The target is an N-terminal domain-containing protein from Flavobacteriales.

Target sequence: MTDKQQQHIEKKKSLIALSKVAKEIQELEDEPRNINSILIEDFYSKGEHQEFNTFQEWIKQGKRVKKGEKAFLVWGRKRKSNQDQATAEPQTKEEKEFSFFPLCYLFSNAQVQTADAKN

Starting nanobody, numbered sequentially along its chain: QVQLVESGGGLVQAGGSLRLSCAASGIISSIRFTGWYRQAPGKERELVAGILSDSGRTYYADSVKGRFTISRDNAKNTVYLQMNSLKPEDTAVYYCAAFLGDPDPKAYWGQGTQVTVSS

Modelled complex:
């Protein structure tokens, strides 16, 4: 297994673990938020980190991610064929539930700068 | 790395009160959410109450709303669960858990403290 493949597996396992507690919070809410909202609002948004977008969305706003910044992880759109892949048996209910979703990488407003600071 | 130590459990009559304490040590500045969980014999572990480190927002299971209060003392790095109007159904091992946010989401668990409510 390559270092990149191992890093991806560990990132996904870490997000599944955090998403388990996010789901527990969701189950206790009278008006439940989706999992990504709980991750962002309750776990990631702190101090200067208040607004989260993909790399491409920041570019559309005329901003770019600063060199060396580490992304915040959320779940992307479910892929139709993910469930058909031969994989190791999931160990928990949450691993089964989240295994169909790809990682989505977000950067906060504190991790970006104006792409062109002239004018 | 975070270490959690629960205390304050014991035997109490129905209608009585107990206060559980969860003292945190180690690298505690990264804790984003602290939860009290309980596990009764033959049941799955459930989140009873939780508190966010930043906002102080709290969550309660319906079965304990109005009777239990979670709170945090930042000076002592301790999270409390005040349990009032205790019922025999509250009998369980109570666990404290701390959840760290991104970029390195991790969970830490205490050893548990027994609460027994006699009728």
């Amino acid at each position: 297994m390559t270092d990149k493949q191992q890093q991806h597996i560990e990132k996904k396992k870490s997000l599944i673990a955090l998403s388990k507690v996010a789901k527990e919070i969701q189950e206790l809410e009278d008006e439940p938020r989706n999992i990504n909202s709980i991750l962002i609002e309750d776990f990631y948004s702190k101090g200067e980190h208040q607004e989260f977008n993909t790399f491409q969305e920041w570019i559309k706003q005329g901003k770019r991610v600063k060199k060396g910044e580490k992304a915040f992880l959320v779940w992307g759109r479910k892929r139709k064929s993910n469930q058909d892949q031969a994989t190791a048996e999931p160990q928990t209910k949450e691993e089964k539930e989240f295994s169909f979703f790809p990682l989505c990488y977000l950067f906060s407003n504190a991790q970006v700068q104006t792409a062109d600071a002239k004018n | 790395q975070v270490q959690l130590v629960e205390s304050g459990g014991g035997l109490v009559q129905a209608g009585g009160s107990l206060r559980l304490s969860c003292a945190a040590s180690g690298i505690i500045s990264s804790i984003r959410f602290t939860g009290w969980y309980r596990q009764a014999p033959g049941k799955e572990r459930e989140l009873v109450a939780g508190i966010l480190s930043d906002s102080g927002r709290t969550y309660y299971a319906d079965s304990v709303k109005g009777r239990f209060t979670i709170s945090r003392d930042n000076a002592k790095n301790t999270v409390y669960l005040q349990m009032n109007s205790l019922k025999p159904e509250d009998t369980a091992v109570y666990y404290c858990a701390a959840f760290l946010g991104d970029p390195d989401p991790k969970a830490y668990w205490g050893q548990g403290t027994q609460v027994t409510v006699s009728s």

Every structure described here, and every gain, loss or lack of change in binding, is computed rather than measured.

What does Arg57Tyr do in the nanobody's CDR2?

Prediction: Computed binding is about the same, so the starting design remains the running best. The arginine forms a salt bridge with target Asp42 but also lies near the positive charge of target Arg33. Tyrosine makes no lasting contact, and losing an attraction together with a repulsion may roughly cancel out.

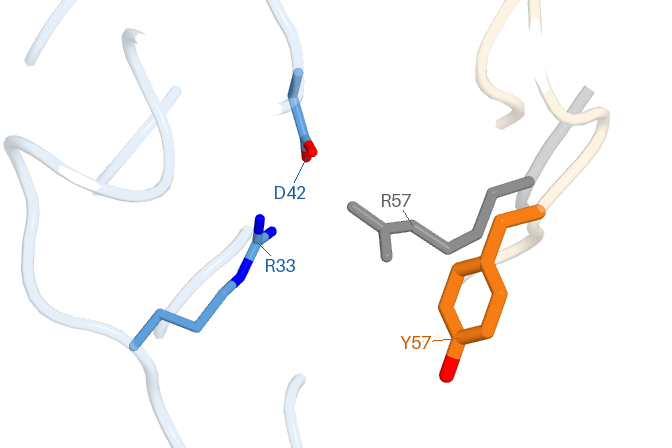
Arg57Tyr is shown with the old side chain in gray, the new one in orange, and target Arg33 and Asp42 in blue. In every panel, a dashed line is a polar contact in that particular model; a bond that most other predictions lack is treated as absent in the text.

How does Pro103Asp, in CDR3, affect binding?

Prediction: The mutation is computed to be neutral and is not kept. Proline rests against target Lys70, whereas aspartate forms a salt bridge with it. The new charge pair may only just repay the cost of shedding water and giving up the proline's packing.

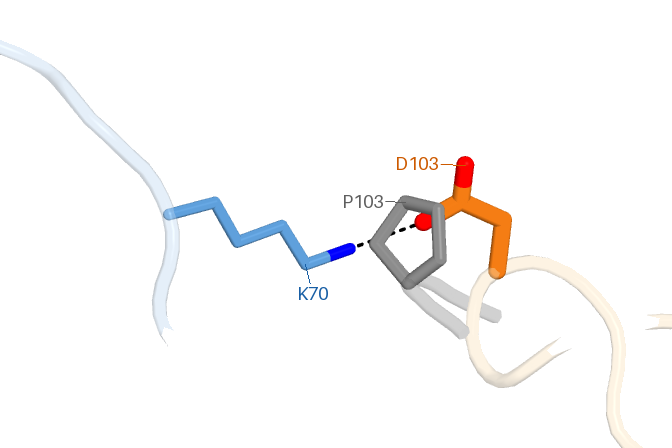
Pro103Asp is shown beside target Lys70.

What follows from Pro105Ala, also in CDR3?

Prediction: Predicted binding holds steady, and the running best stands. Proline lies against Ser14 and Leu18 on a target helix, while alanine has no stable partner. That packing appears to contribute little.

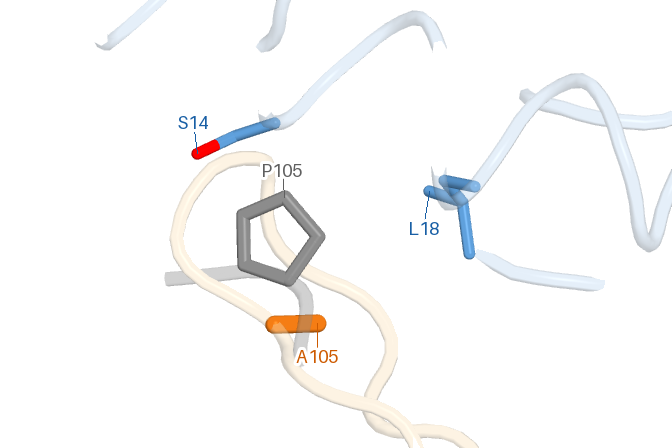
Pro105Ala appears with target Ser14 and Leu18.

How does the CDR2 variant Arg57Asn fare?

Prediction: It is predicted to bind about as tightly as the running best and is set aside. Like tyrosine, asparagine gives up both the salt bridge to target Asp42 and the like-charge approach to target Arg33, again suggesting that the two balance.

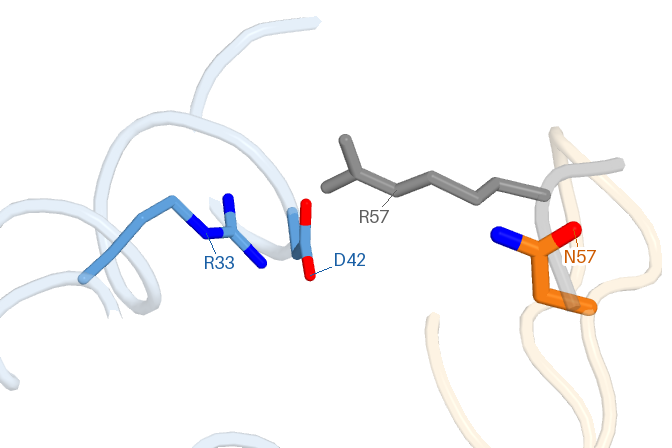
Arg57Asn is drawn with target Arg33 and Asp42.

What is the effect of Pro103Phe in CDR3?

Prediction: This mutation is predicted to strengthen binding, and the variant becomes the running best. Where proline meets only target Lys70, phenylalanine also reaches target Ala71 and Phe72. The broad ring probably buries more nonpolar surface, which aspartate could not offer.

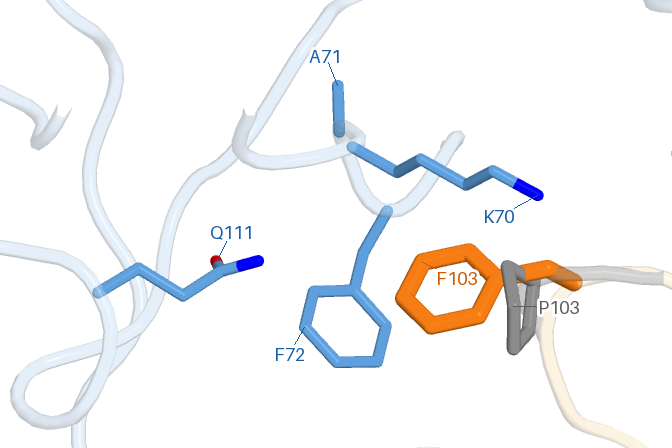
Pro103Phe is shown among target Lys70, Ala71, Phe72 and Gln111.

What happens with Arg32Lys in CDR1?

Prediction: Predicted binding is weaker, so arginine stays. It donates hydrogen bonds to the backbone of target Phe43 and Ser45 and lies against target Phe43 and Lys46. Lysine retains the Phe43 packing and the nearby like charge of Lys46, but loses the rest. Arginine's flat, hydrogen-bonding guanidinium group seems to supply something that positive charge alone cannot.

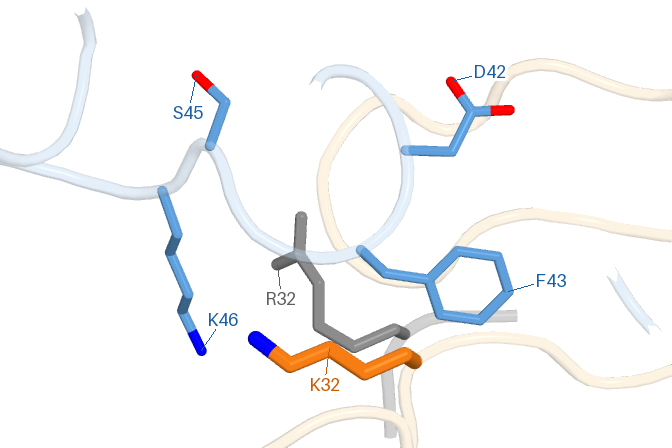
Arg32Lys appears with target Asp42, Phe43, Ser45 and Lys46.

How does binding respond to Ile28Thr in CDR1?

Prediction: Computed binding is essentially unchanged, and the mutation is dropped. Neither side chain engages the target consistently, which probably explains the indifference to polarity here.

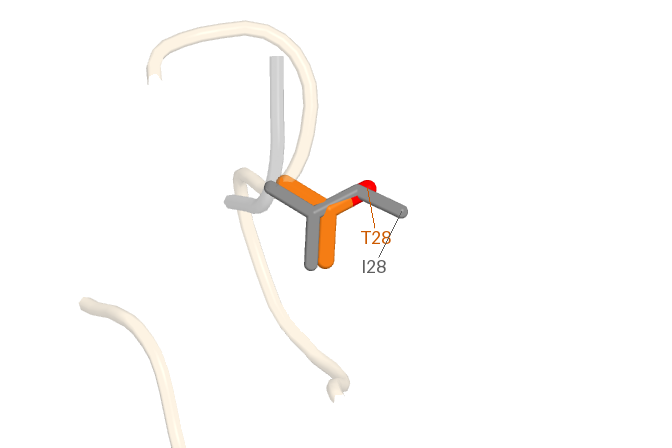
Ile28Thr is shown with no target residue close enough to draw.

What does Arg32Lys + Pro105Ala do across CDR1 and CDR3?

Prediction: The pair is predicted to diminish binding and is not carried forward. Lysine again loses the hydrogen bonds to the target backbone, and alanine touches target Ser14 but not Leu18. Binder Tyr59 also loses its packing with target Glu29 and its hydrogen bond to target Arg33. The single variants point to Arg32Lys as the likelier cause.

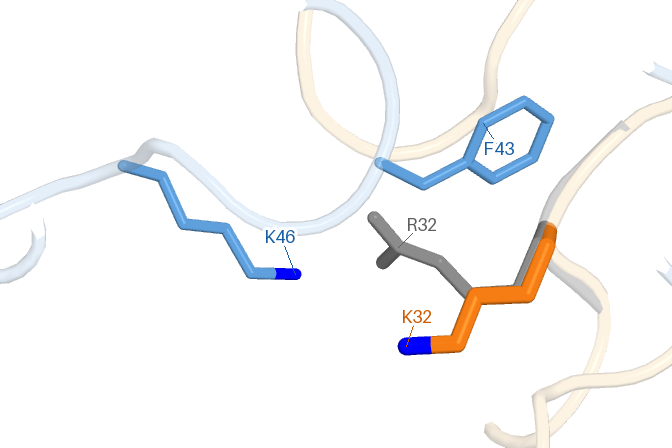
Arg32Lys is shown near target Phe43 and Lys46, with the old binder laid onto the new pose.

How does Phe103Tyr, in CDR3, compare with the running best?

Prediction: Predicted binding is similar, so phenylalanine remains. Both rings lie against target Lys70, Ala71 and Phe72, suggesting that the ring does the work and the hydroxyl adds little.

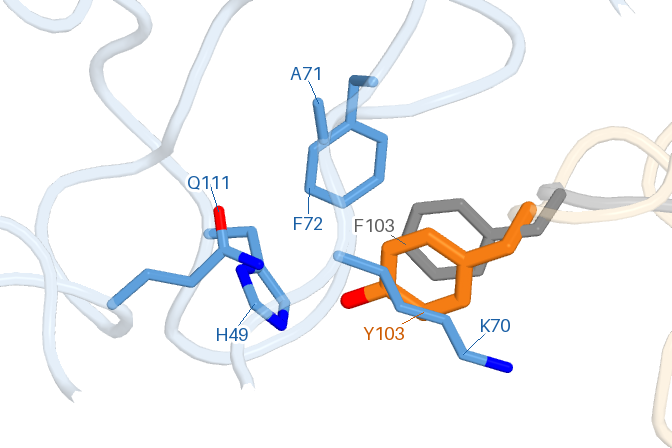
Phe103Tyr is drawn among target His49, Lys70, Ala71, Phe72 and Gln111.

What comes of Phe99Trp + Gly101Ser in CDR3?

Prediction: The combination is computed to be unfavorable, and neither mutation is kept. Tryptophan meets target Val21 just as phenylalanine does. Glycine grazes target Leu18 and Phe43, while serine grazes only Phe43. These small differences do not explain the loss, and neither mutation can be singled out.

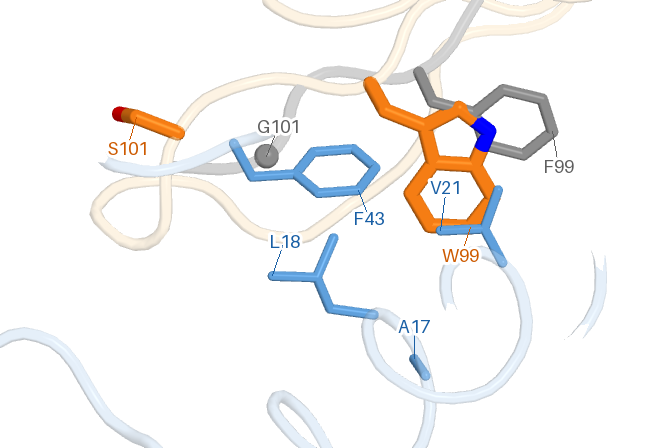
Phe99Trp + Gly101Ser appears with target Ala17, Leu18, Val21 and Phe43.

How does Gly101Phe + Asp102Trp, in the same loop, fare?

Prediction: This variant is predicted to bind more weakly and is set aside. The original residues only brush the target, around Leu18, Phe43 and Tyr44. The new phenylalanine settles against target Phe43 and the tryptophan against target Phe72, but binder Tyr59 loses touch with target Leu28 and Glu29. Making room for the rings may shift the nanobody at the expense of contacts elsewhere.

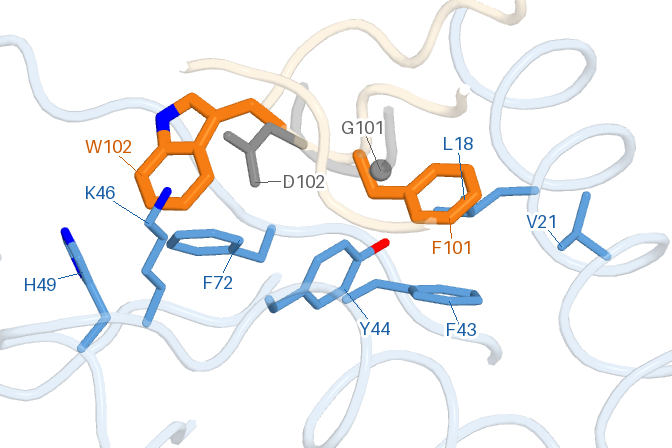
Gly101Phe + Asp102Trp is shown with target residues including Leu18, Phe43, Tyr44 and Phe72.

What is the effect of Gly101Glu in CDR3?

Prediction: Predicted binding is far weaker, and glycine stays. Glutamate finds no stable partner where glycine skims target Leu18 and Phe43. Binder Phe103 also comes away from target Lys70 and Phe72, and binder Tyr59 from target Leu28. A charged side chain beside this nonpolar patch probably unsettles the wider interface.

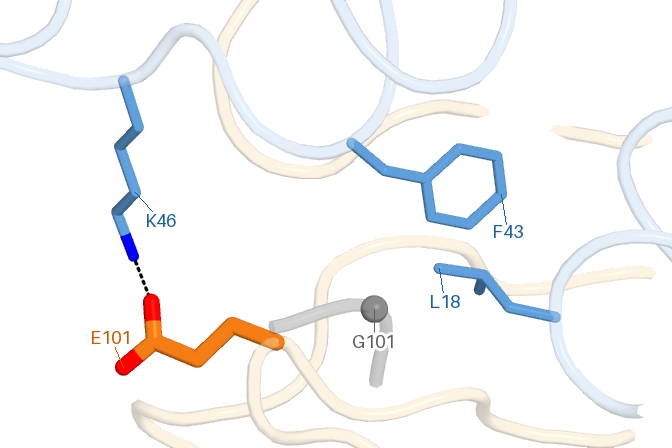
Gly101Glu is drawn with target Leu18, Phe43 and Lys46.

What does Gly101Ala do at that position?

Prediction: It is computed to be neutral, leaving the running best in place. Alanine's methyl group turns the glancing contact with target Leu18 and Phe43 into packing. There seems to be room for a very small nonpolar group, though no clear reward for it.

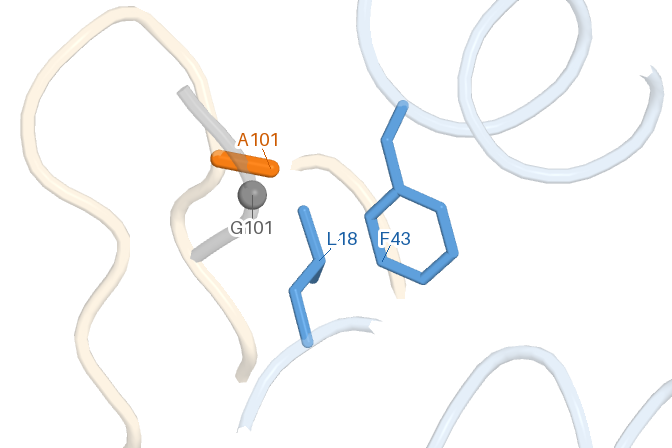
Gly101Ala appears beside target Leu18 and Phe43.

What happens with Arg32Glu + Phe103Tyr, in CDR1 and CDR3?

Prediction: The pair is predicted to weaken binding greatly and is discarded. Glutamate loses arginine's backbone hydrogen bonds and packing, and only grazes target Lys46 despite their opposite charges. Tyrosine does not hold the target patch from Lys70 to Phe72, and binder Tyr59 parts from target Leu28, Glu29 and Arg33. Since Phe103Tyr alone is neutral, Arg32Glu is the probable cause.

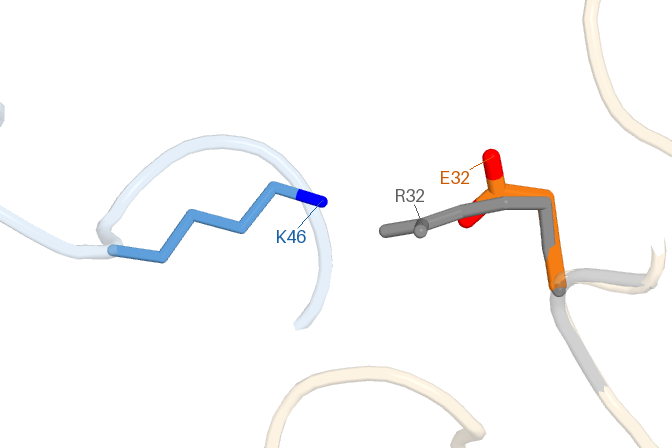
Arg32Glu is shown near target Lys46, with the old binder laid onto the new pose.

How does Phe33Ala, in CDR1, affect binding?

Prediction: The variant is predicted to bind much more weakly and is not kept. Phenylalanine spans Val21, Ile25 and Phe43 on the target's helices, while alanine reaches only Phe43, probably leaving a gap over nonpolar surface. Contacts elsewhere also disappear, including the salt bridge from binder Lys65 to target Asp30.

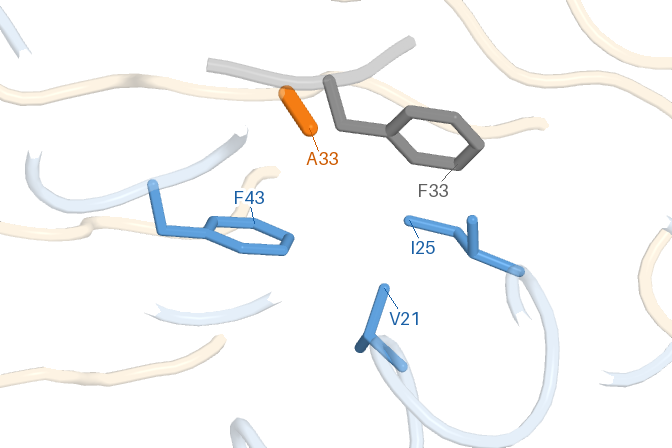
Phe33Ala is drawn with target Val21, Ile25 and Phe43.

What follows from Gly101Lys in CDR3?

Prediction: This mutation is computed to be strongly unfavorable, so the running best stands. Lysine loses glycine's light touch on target Leu18 and Phe43 and gains nothing lasting. Since glutamate fares similarly, a long charged side chain of either sign appears ill suited to this spot.

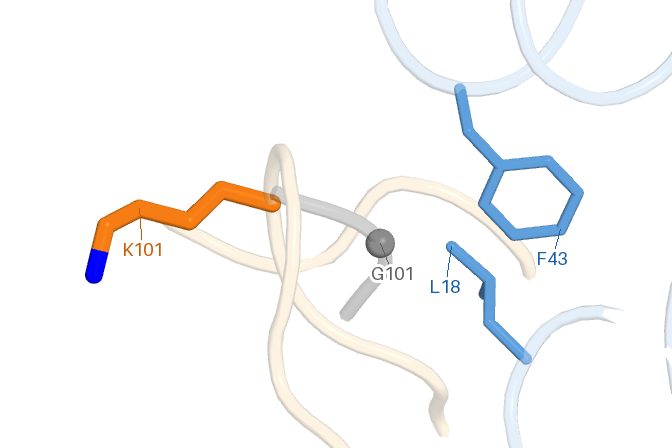
Gly101Lys appears with target Leu18 and Phe43.

How does Gly101Leu compare with the running best?

Prediction: Predicted binding is weaker, and glycine is retained. Leucine lies against target Tyr44 instead of Leu18 and Phe43, and binder Tyr59 loses contact with target Leu28. Because alanine is tolerated, size seems to matter here even without a charge.

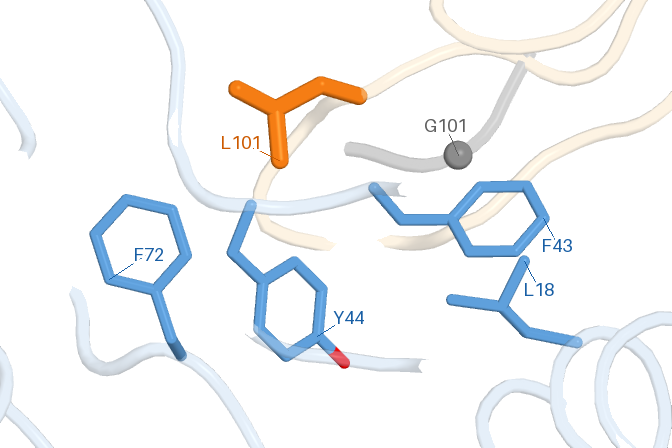
Gly101Leu is shown among target Leu18, Phe43, Tyr44 and Phe72.

What does Phe33Ile + Leu52Tyr do across CDR1 and CDR2?

Prediction: The pair is predicted to boost binding, and this variant becomes the running best. Tyrosine keeps leucine's packing against target Asp42 and adds a hydrogen bond, a natural match between a hydroxyl and a carboxylate. Binder Arg57 switches its salt bridge from target Glu29, its partner in the previous running best, to Asp42, while binder Leu47 and Tyr59 lose some packing.

Isoleucine keeps target Phe43 but loses Val21 and Ile25, just as alanine does, so those contacts alone do not explain the different outcomes. Its greater bulk may leave less of a gap, or the tyrosine may compensate. This variant cannot separate the two mutations.

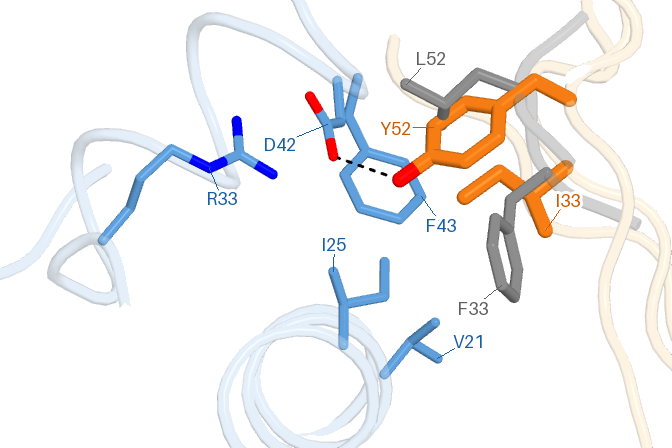
Phe33Ile + Leu52Tyr is drawn with target Val21, Ile25, Arg33, Asp42 and Phe43.

What comes of Tyr52Leu + Phe103Tyr, in CDR2 and CDR3?

Prediction: The variant is predicted to bind more weakly, so neither mutation is kept. Leucine still touches target Asp42 but loses the hydrogen bond. The new tyrosine keeps target Lys70 and Phe72 and adds Ala71. Among other shifts, binder Tyr59 gains a hydrogen bond to target Asp42 but leaves target Leu28. As Phe103Tyr is neutral in an earlier background, the loss of binder Tyr52 is the likelier cause.

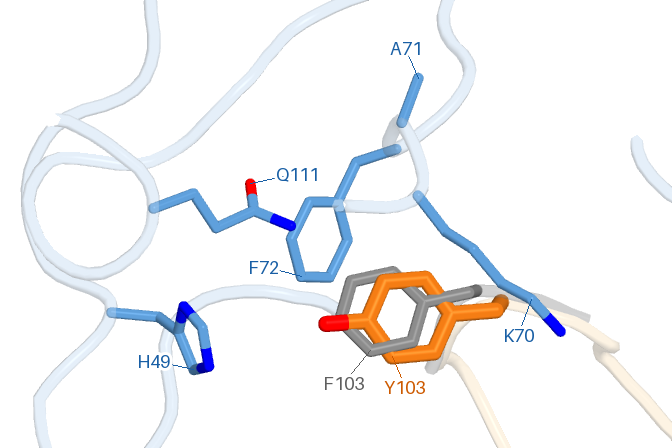
Phe103Tyr appears with target His49, Lys70, Ala71, Phe72 and Gln111.

The best design overall carries Phe33Ile + Leu52Tyr + Pro103Phe. It is predicted to bind far more tightly than the starting nanobody, with moderate confidence in the modelled interface.

Final sequence: QVQLVESGGGLVQAGGSLRLSCAASGIISSIRITGWYRQAPGKERELVAGIYSDSGRTYYADSVKGRFTISRDNAKNTVYLQMNSLKPEDTAVYYCAAFLGDFDPKAYWGQGTQVTVSS

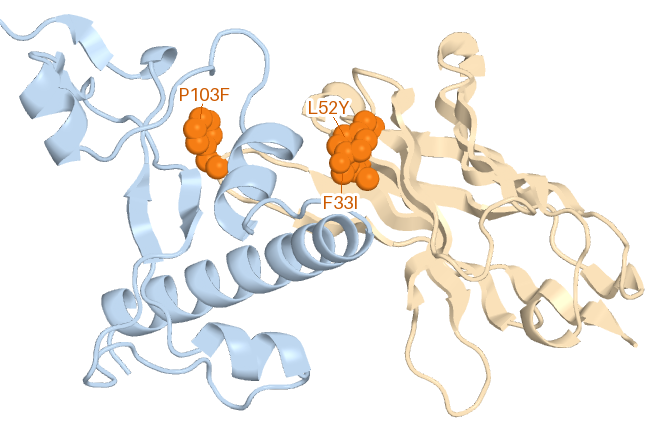
The final complex is shown with the target in pale blue, the binder in pale orange and the side chains that differ from the start as orange spheres.

Against this target, the predictions favor a binder that engages target Asp42 and Phe43 and covers the patch from Lys70 to Phe72. On the binder, that means arginine at 32 to hydrogen bond with the target backbone, an aromatic ring at 103, and a substantial hydrophobic side chain at 33 against target Phe43. Tyrosine at 52 probably helps through its hydrogen bond to target Asp42, and isoleucine at 33 is favored only in its company. Binder Tyr37, Leu47, Tyr59 and Phe99 line the target helix from Val21 to Leu28, though none is tested alone. Binder positions 28, 57 and 105 tolerate the single mutations tried.

The predictions disfavor lysine or glutamate at binder position 32, alanine at 33, and bulky or especially charged side chains at 101, where glycine or alanine fits best. They also favor judging the interface as a whole, since a new salt bridge can bring no computed gain, and added packing in one loop can come with lost contacts in another.